# Fitting a minibinder to a DUF6922 domain-containing protein

The site on this DUF6922 domain-containing protein from Capnocytophaga posed a mixed chemical problem. Aromatic and aliphatic side chains lay among aspartates, arginines and lysines, so a binder had to cover nonpolar surface without stranding charges away from water or a partner.

Target sequence: MNNTDLDKEFKAHIHPRVFWDCRFEELDIEKDKIFIIGRVLMRGTDKEIRFIEDNFSLQEIKEAVERSTEVDDICVNYYTKLYLYESRRKQSSRSTFPAGASLQLMPNCK

Starting minibinder, 76 residues: SEEEFKKALKEVEEYLEEVERARDEGRYDYTYREVAKKVKEILERYPQEIQERIFEVLEENGSVFKKQIMYYVLLN

Modelled complex:
Amino acid sequence: MNNTDLDKEFKAHIHPRVFWDCRFEELDIEKDKIFIIGRVLMRGTDKEIRFIEDNFSLQEIKEAVERSTEVDDICVNYYTKLYLYESRRKQSSRSTFPAGASLQLMPNCK
Amino acid sequence: SEEEFKKALKEVEEYLEEVERARDEGRYDYTYREVAKKVKEILERYPQEIQERIFEVLEENGSVFKKQIMYYVLLN
């Protein structure tokens, strides 16, 4: 998906109320990436947060939450550890699990 | 016991859903740490096996907010 298409998807899926302090129409998903990701993760509904997860890699999200001034430490911790776990799983070449298999992202579940 | 699991899950979910509803309405009266502390207090009244089952349920079916809190409480 090119940047123009992603920007259209962003504006279609994220409610402008999340960016009350900005001119929403002037936001650009590529130019304002760090700010947009951080704000949606902290202020968005679950559906809007999942839009972020669906359209950015865990590496991109991790880098954004590390650089954003908007993001709570618990949120940073969550995406940092998801990134590390995902990197390890790519080495295993076992990639397809039912939703319950996501518990292996969180080793302490056992 | 299954009854104990259902009780514990209900307590955790009712609290997290209350917080999440407030957030969706634009009320951010709760910090993530305050929420995590309350969830930890609830879970500590139950055996580790039940705590792990609750995490499994929320990881499979929970909102991202719930998963962030549970991950912190059980893994940190």

All structures and binding effects described here were computed, and none was measured. Each step mutated the parent sequence, meaning the best binder up to that point.

## Helix 4 and its flanks

Step 1 combined Glu59Ile in helix 3 with Ser63Glu in the following loop, and ranked far worse. Glu59 had grazed target Ser102, while Ser63 had rested against target Asp46. A glutamate beside that aspartate might be repelled, but the variant had no reliable pose in which to check this.

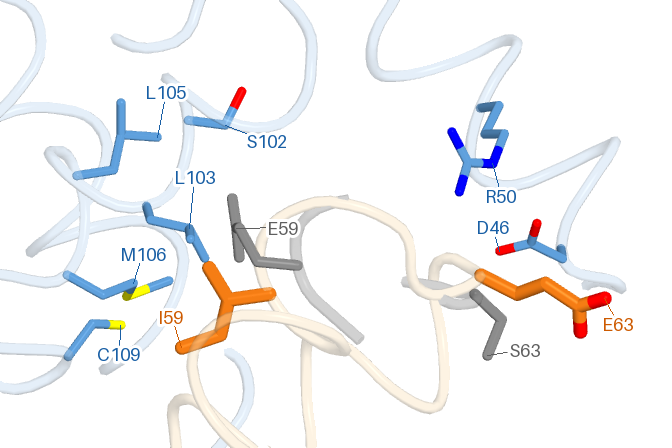
Glu59Ile and Ser63Glu overlaid on the parent pose near target Asp46 and Ser102, with old side chains gray, new ones orange and target residues blue. Only one of the repeated predictions is pictured each time, with dashes for its possible hydrogen bonds; the description keeps to bonds found in a majority of the models.

In step 2, Asn76Ser at the binder's C-terminus sent computed binding sharply down. Asn76 had hydrogen-bonded to target Lys81. Serine may be too short to do so, although the variant could not be placed with confidence.

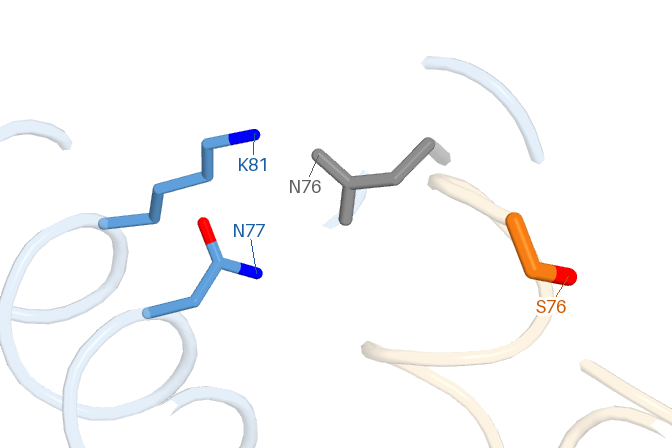
Asn76Ser overlaid on the parent pose beside target Asn77 and Lys81.

Step 3, Phe55Tyr in helix 3 with Lys67Ile in helix 4, was strongly disfavored by the calculation. Phe55 had lacked a steady contact, whereas Lys67 had lain against target Tyr78, close to the like charge of target Arg50. Removing that apparent repulsion brought no net benefit in this pair, and the uncertain pose left the cause open.

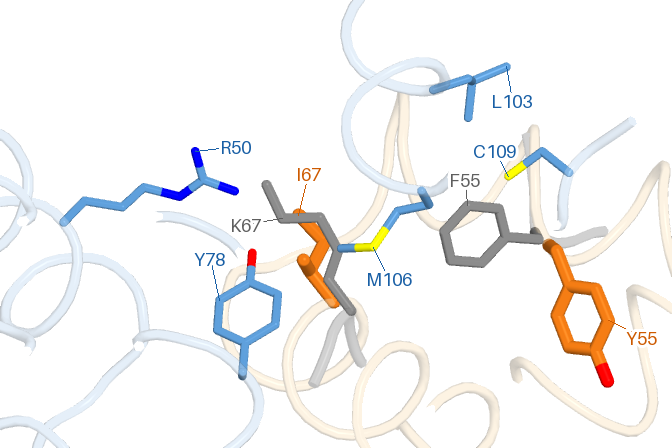
Phe55Tyr and Lys67Ile overlaid on the parent pose, with target Arg50, Tyr78 and Leu103.

## The surface around target Met42 and Ile74

Step 4 introduced Tyr32Asn in helix 2, which ranked better and was carried forward. The tyrosine had covered target Met42, Asp72 and Ile74, but asparagine only brushed target Leu41 and Met42. The binder shifted, gaining hydrogen bonds from its Glu20 to the target's Asp46 backbone and from its Arg23 backbone to target Arg17, while losing those to target Arg43 and Arg50. Removing the bulky ring may have let the whole binder settle more comfortably.

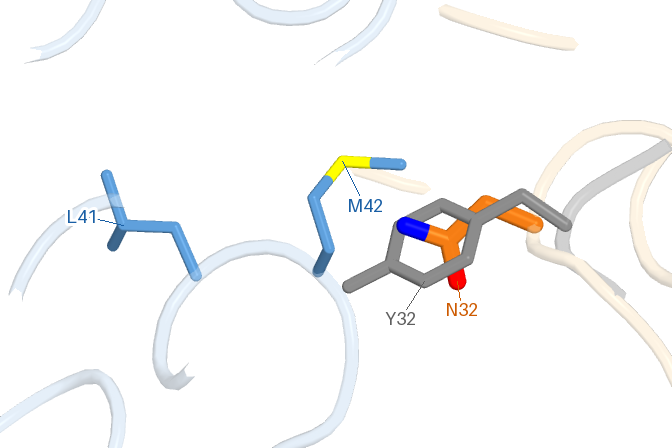
Tyr32Asn near target Leu41 and Met42, with the old binder overlaid on the new pose.

With Arg23Lys in helix 1 and Tyr71Leu in helix 4, step 5 raised computed binding and supplied the next parent sequence. Lys23 lost the bond to target Arg17 and just reached target Met42. Leu71 stayed against target Tyr78 and Lys81, giving up target Ile74 and a hydrogen bond to target Asn77.

The pose moved again: binder Asn32 now hydrogen-bonded to target Asp72, and binder Gly62 regained its backbone bond to target Arg50. These gains perhaps outweighed the losses, which included binder Arg33's salt bridge to target Asp72. Neither mutation could be credited alone.

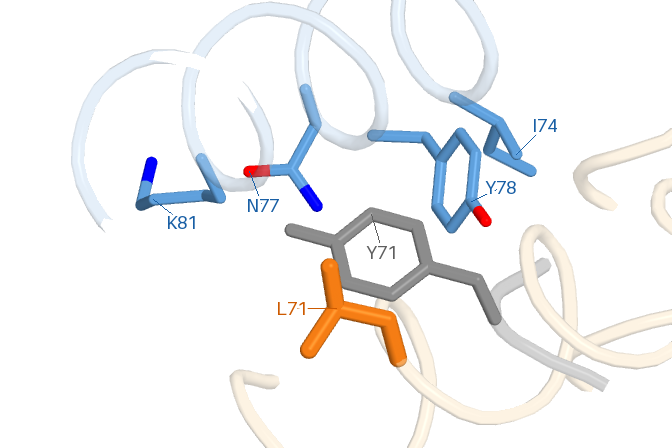
Tyr71Leu among target Ile74, Asn77, Tyr78 and Lys81.

## The polar edge at target Arg43 and Thr45

The step 6 variant, Lys23Arg with Asp24Val in helix 1, was predicted to bind more weakly. Arg23 leaned more fully on target Met42, and Val24 met target Thr45 as aspartate had. Binder Tyr28, however, stopped packing against target Arg43, a possible source of the decline.

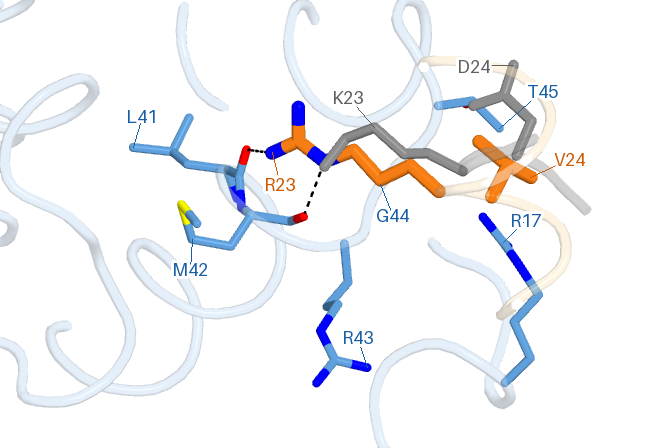
Lys23Arg and Asp24Val facing target Met42, Arg43 and Thr45.

Step 7 paired Asp24Val with Leu75Asn in helix 4 and ranked far worse. Val24 again kept target Thr45, and binder Tyr28 again lost its packing. Leu75 had lain along target Lys81, which asparagine scarcely reached. A polar amide probably suited the lysine's hydrocarbon stem less well.

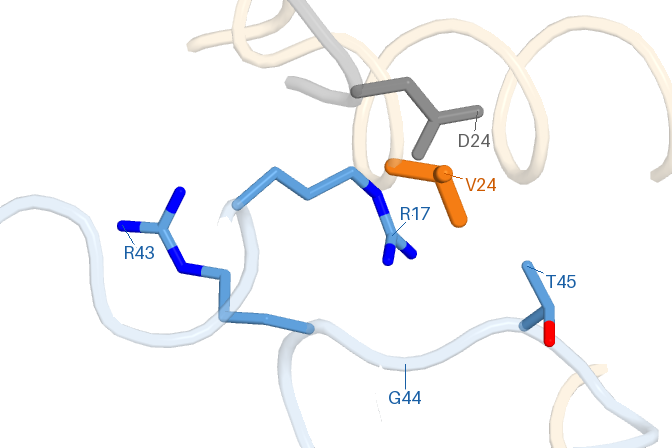
Asp24Val near target Arg17, Arg43 and Thr45.

In step 8, Tyr28Trp in the loop after helix 1 and Asn32Val together drove computed binding far down. Tyr28 had hydrogen-bonded to the backbone of target Arg43, and Asn32 to target Asp72. No dependable pose emerged, but tryptophan lacks the hydroxyl and valine the amide, so both bonds may have been lost.

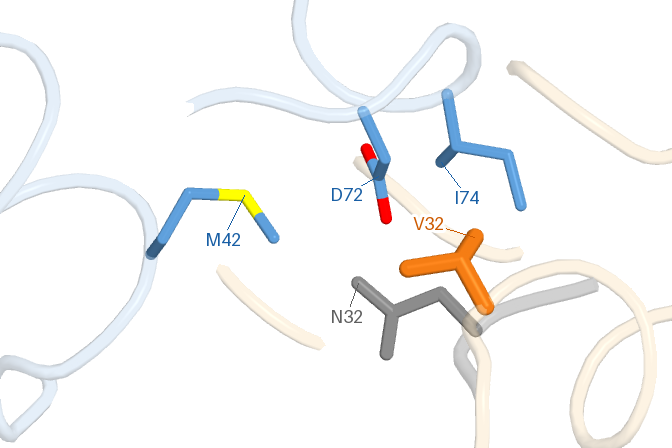
Asn32Val overlaid on the parent pose near target Met42, Asp72 and Ile74.

## The patch around target Tyr78

Step 9 put Lys67Ile and Tyr72Pro into helix 4, and the calculation heavily disfavored the pair. The original residues had contacted target Tyr78 and Ile74, respectively. Proline cannot donate a helical backbone hydrogen bond and may have distorted this segment, though the modelled complex was too uncertain to tell.

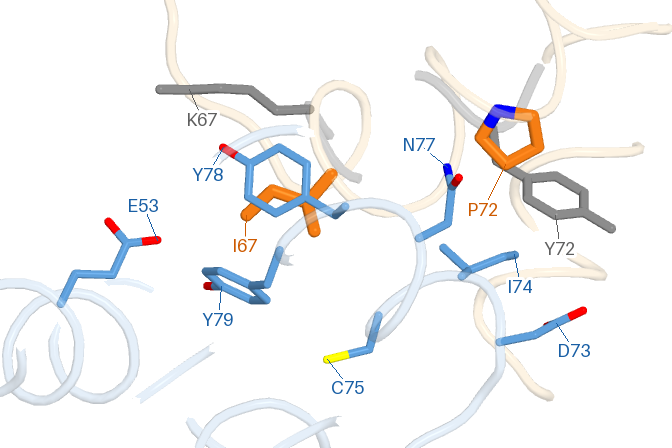
Lys67Ile and Tyr72Pro overlaid on the parent pose beside target Ile74 and Tyr78.

Step 10, Gln68Met with Leu71Tyr in the same helix, was predicted to bind more tightly and became the parent sequence. Gln68 had touched target Tyr78, while methionine also reached target Cys75 and Tyr79. The restored Tyr71 kept target Tyr78 and Lys81 and added Leu82. Elsewhere, binder Glu52 and Phe55 met target Leu103, and binder Lys23 hydrogen-bonded to the backbone of target Met42. A flexible thioether and a broad ring plausibly covered this nonpolar patch better, although their contributions were not separated.

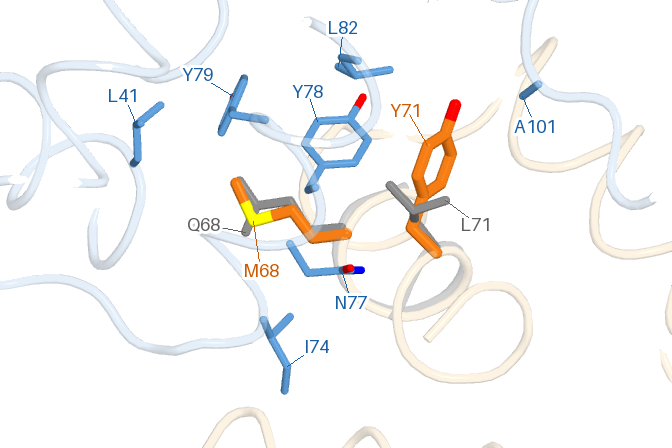
Gln68Met and Leu71Tyr near target Tyr78, Tyr79 and Leu82, with the old binder overlaid on the new pose.

Glu52Pro in helix 3 and Tyr71Ala, tried in step 11, ranked worse. Pro52 let go of target Leu103, and Ala71 only skimmed target Asn77 and Tyr78. Binder Leu75 also lost its backbone hydrogen bond to target Lys81. The missing ring, a helix strained by proline, or both could have been responsible.

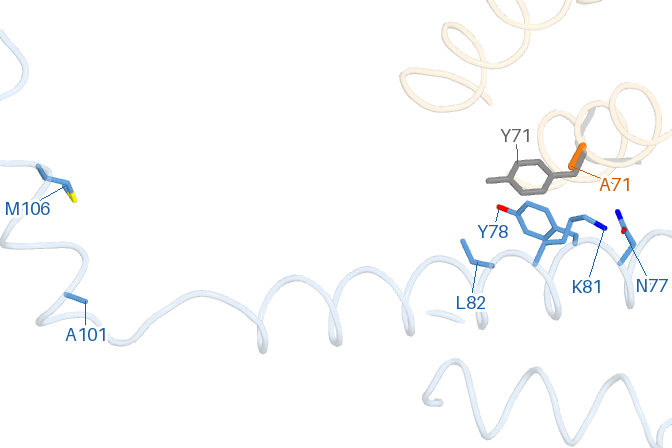
Tyr71Ala opposite target Tyr78, Lys81 and Leu82.

In step 12, Asp24Thr with Tyr71Arg left computed binding about level, so the parent sequence stayed. Arg71 retained only target Tyr78, while Thr24 traded contact with target Thr45 for a backbone hydrogen bond to target Arg17. New hydrogen bonds from binder Glu20 and Lys23 may have offset losses at target Met42, Arg50 and Leu82.

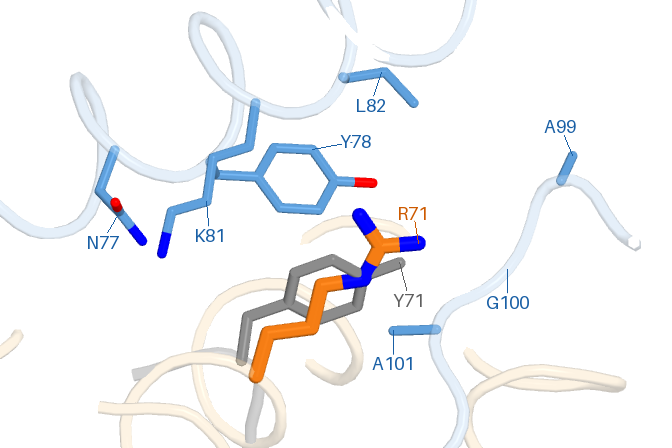
Tyr71Arg beside target Asn77, Tyr78, Lys81 and Leu82.

## Around target Thr45, Ile49 and Leu103

Step 13 joined Asp24Arg to Val64Leu in helix 4 and was disfavored by the calculation. Arg24 made only glancing contact with target Arg17 and Thr45. Leu64 kept target Asp46, Ile49 and Arg50 but exchanged Tyr78 for Glu53. The binder shifted and its Gly62 lost the bond to target Arg50, suggesting that one or both larger side chains fitted poorly.

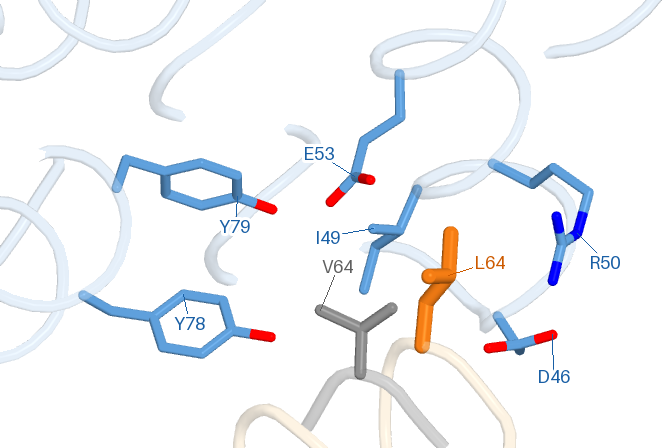
Val64Leu among target Ile49, Arg50, Glu53 and Tyr78.

Glu52Lys, alone in step 14, ranked about the same and was not kept. Lysine lightly touched target Met106 in place of Leu103, which binder Leu75 also released. Tolerance of a charge reversal suggested that position 52 contributed little.

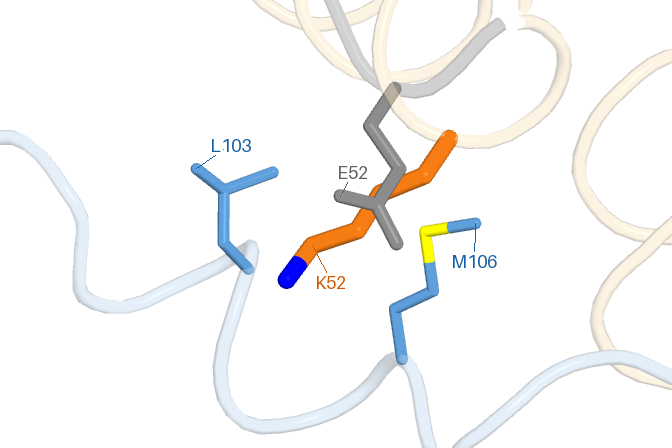
Glu52Lys near target Leu103 and Met106.

Step 15 tested Asp24Ile, and computed binding went down. Isoleucine hardly reached target Arg17 and Thr45. In the shifted pose, binder Lys23 lost its bond to target Met42, and binder Glu52 and Phe55 left target Leu103. A preference for a small polar residue at position 24 would fit this result and the paired valine, arginine and threonine results.

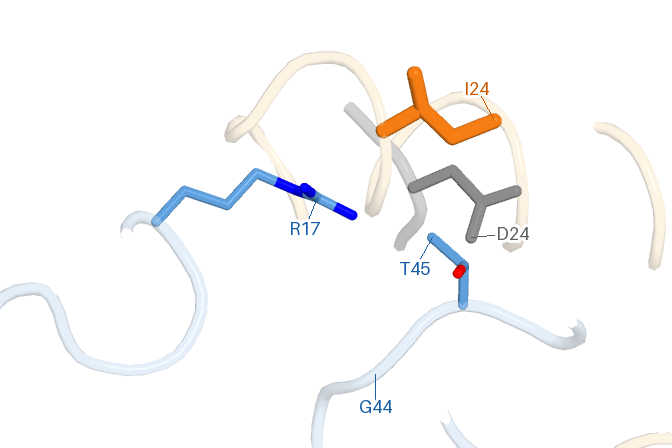
Asp24Ile beside target Arg17, Gly44 and Thr45.

With Val64Phe and Leu75Trp, the step 16 variant was predicted to bind far more weakly. Phe64 gained target Tyr79 but lost Arg50. Trp75 still lay against target Lys81, without the backbone hydrogen bond, and swapped target Leu103 and Met106 for Leu105. Binder Asp24 and Phe55 also lost contacts, so the large rings may have disturbed the wider fit.

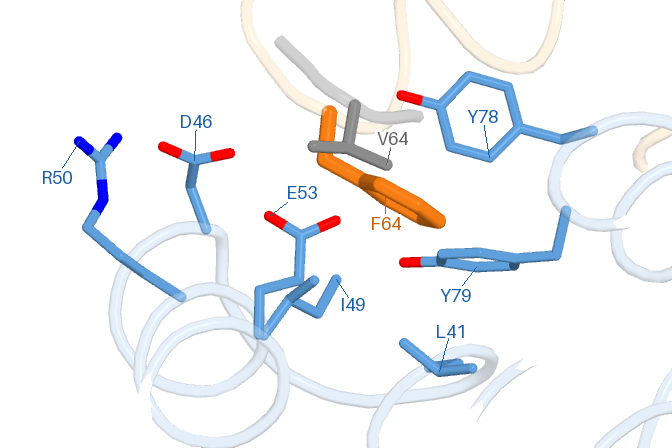
Val64Phe among target Ile49, Arg50, Tyr78 and Tyr79.

## The whole interface

The best design came from step 10 and ranked far better than the start, with a confidently predicted interface. It carried Arg23Lys, Tyr32Asn and Gln68Met, position 71 having returned to tyrosine.

Final sequence: SEEEFKKALKEVEEYLEEVERAKDEGRYDYTNREVAKKVKEILERYPQEIQERIFEVLEENGSVFKKMIMYYVLLN

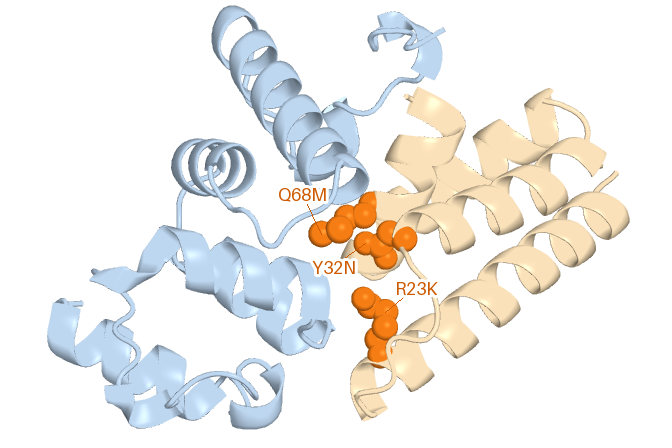
The final complex, with the target pale blue, the binder pale orange and side chains that differ from the start as orange spheres.

The predictions favored a binder whose helix 4 covered the target's Tyr78 patch with compact Val64, flexible nonpolar Met68, a large residue such as tyrosine at 71, and aliphatic Leu75, flanked by Lys67 and Tyr72. At the polar edge they favored a small polar residue at binder position 24, and hydrogen-bonding side chains at 23, 28 and 32 facing target Met42, Arg43 and Asp72. Binder position 52 accepted either charge.

The calculation disfavored tyrosine at 32, isoleucine at 24 and, in the starting design, serine at 76. Paired mutations, which gave less specific evidence, also argued against helical prolines, glutamate at 63, isoleucine at 67, asparagine at 75 and extra bulk at 64 or 75.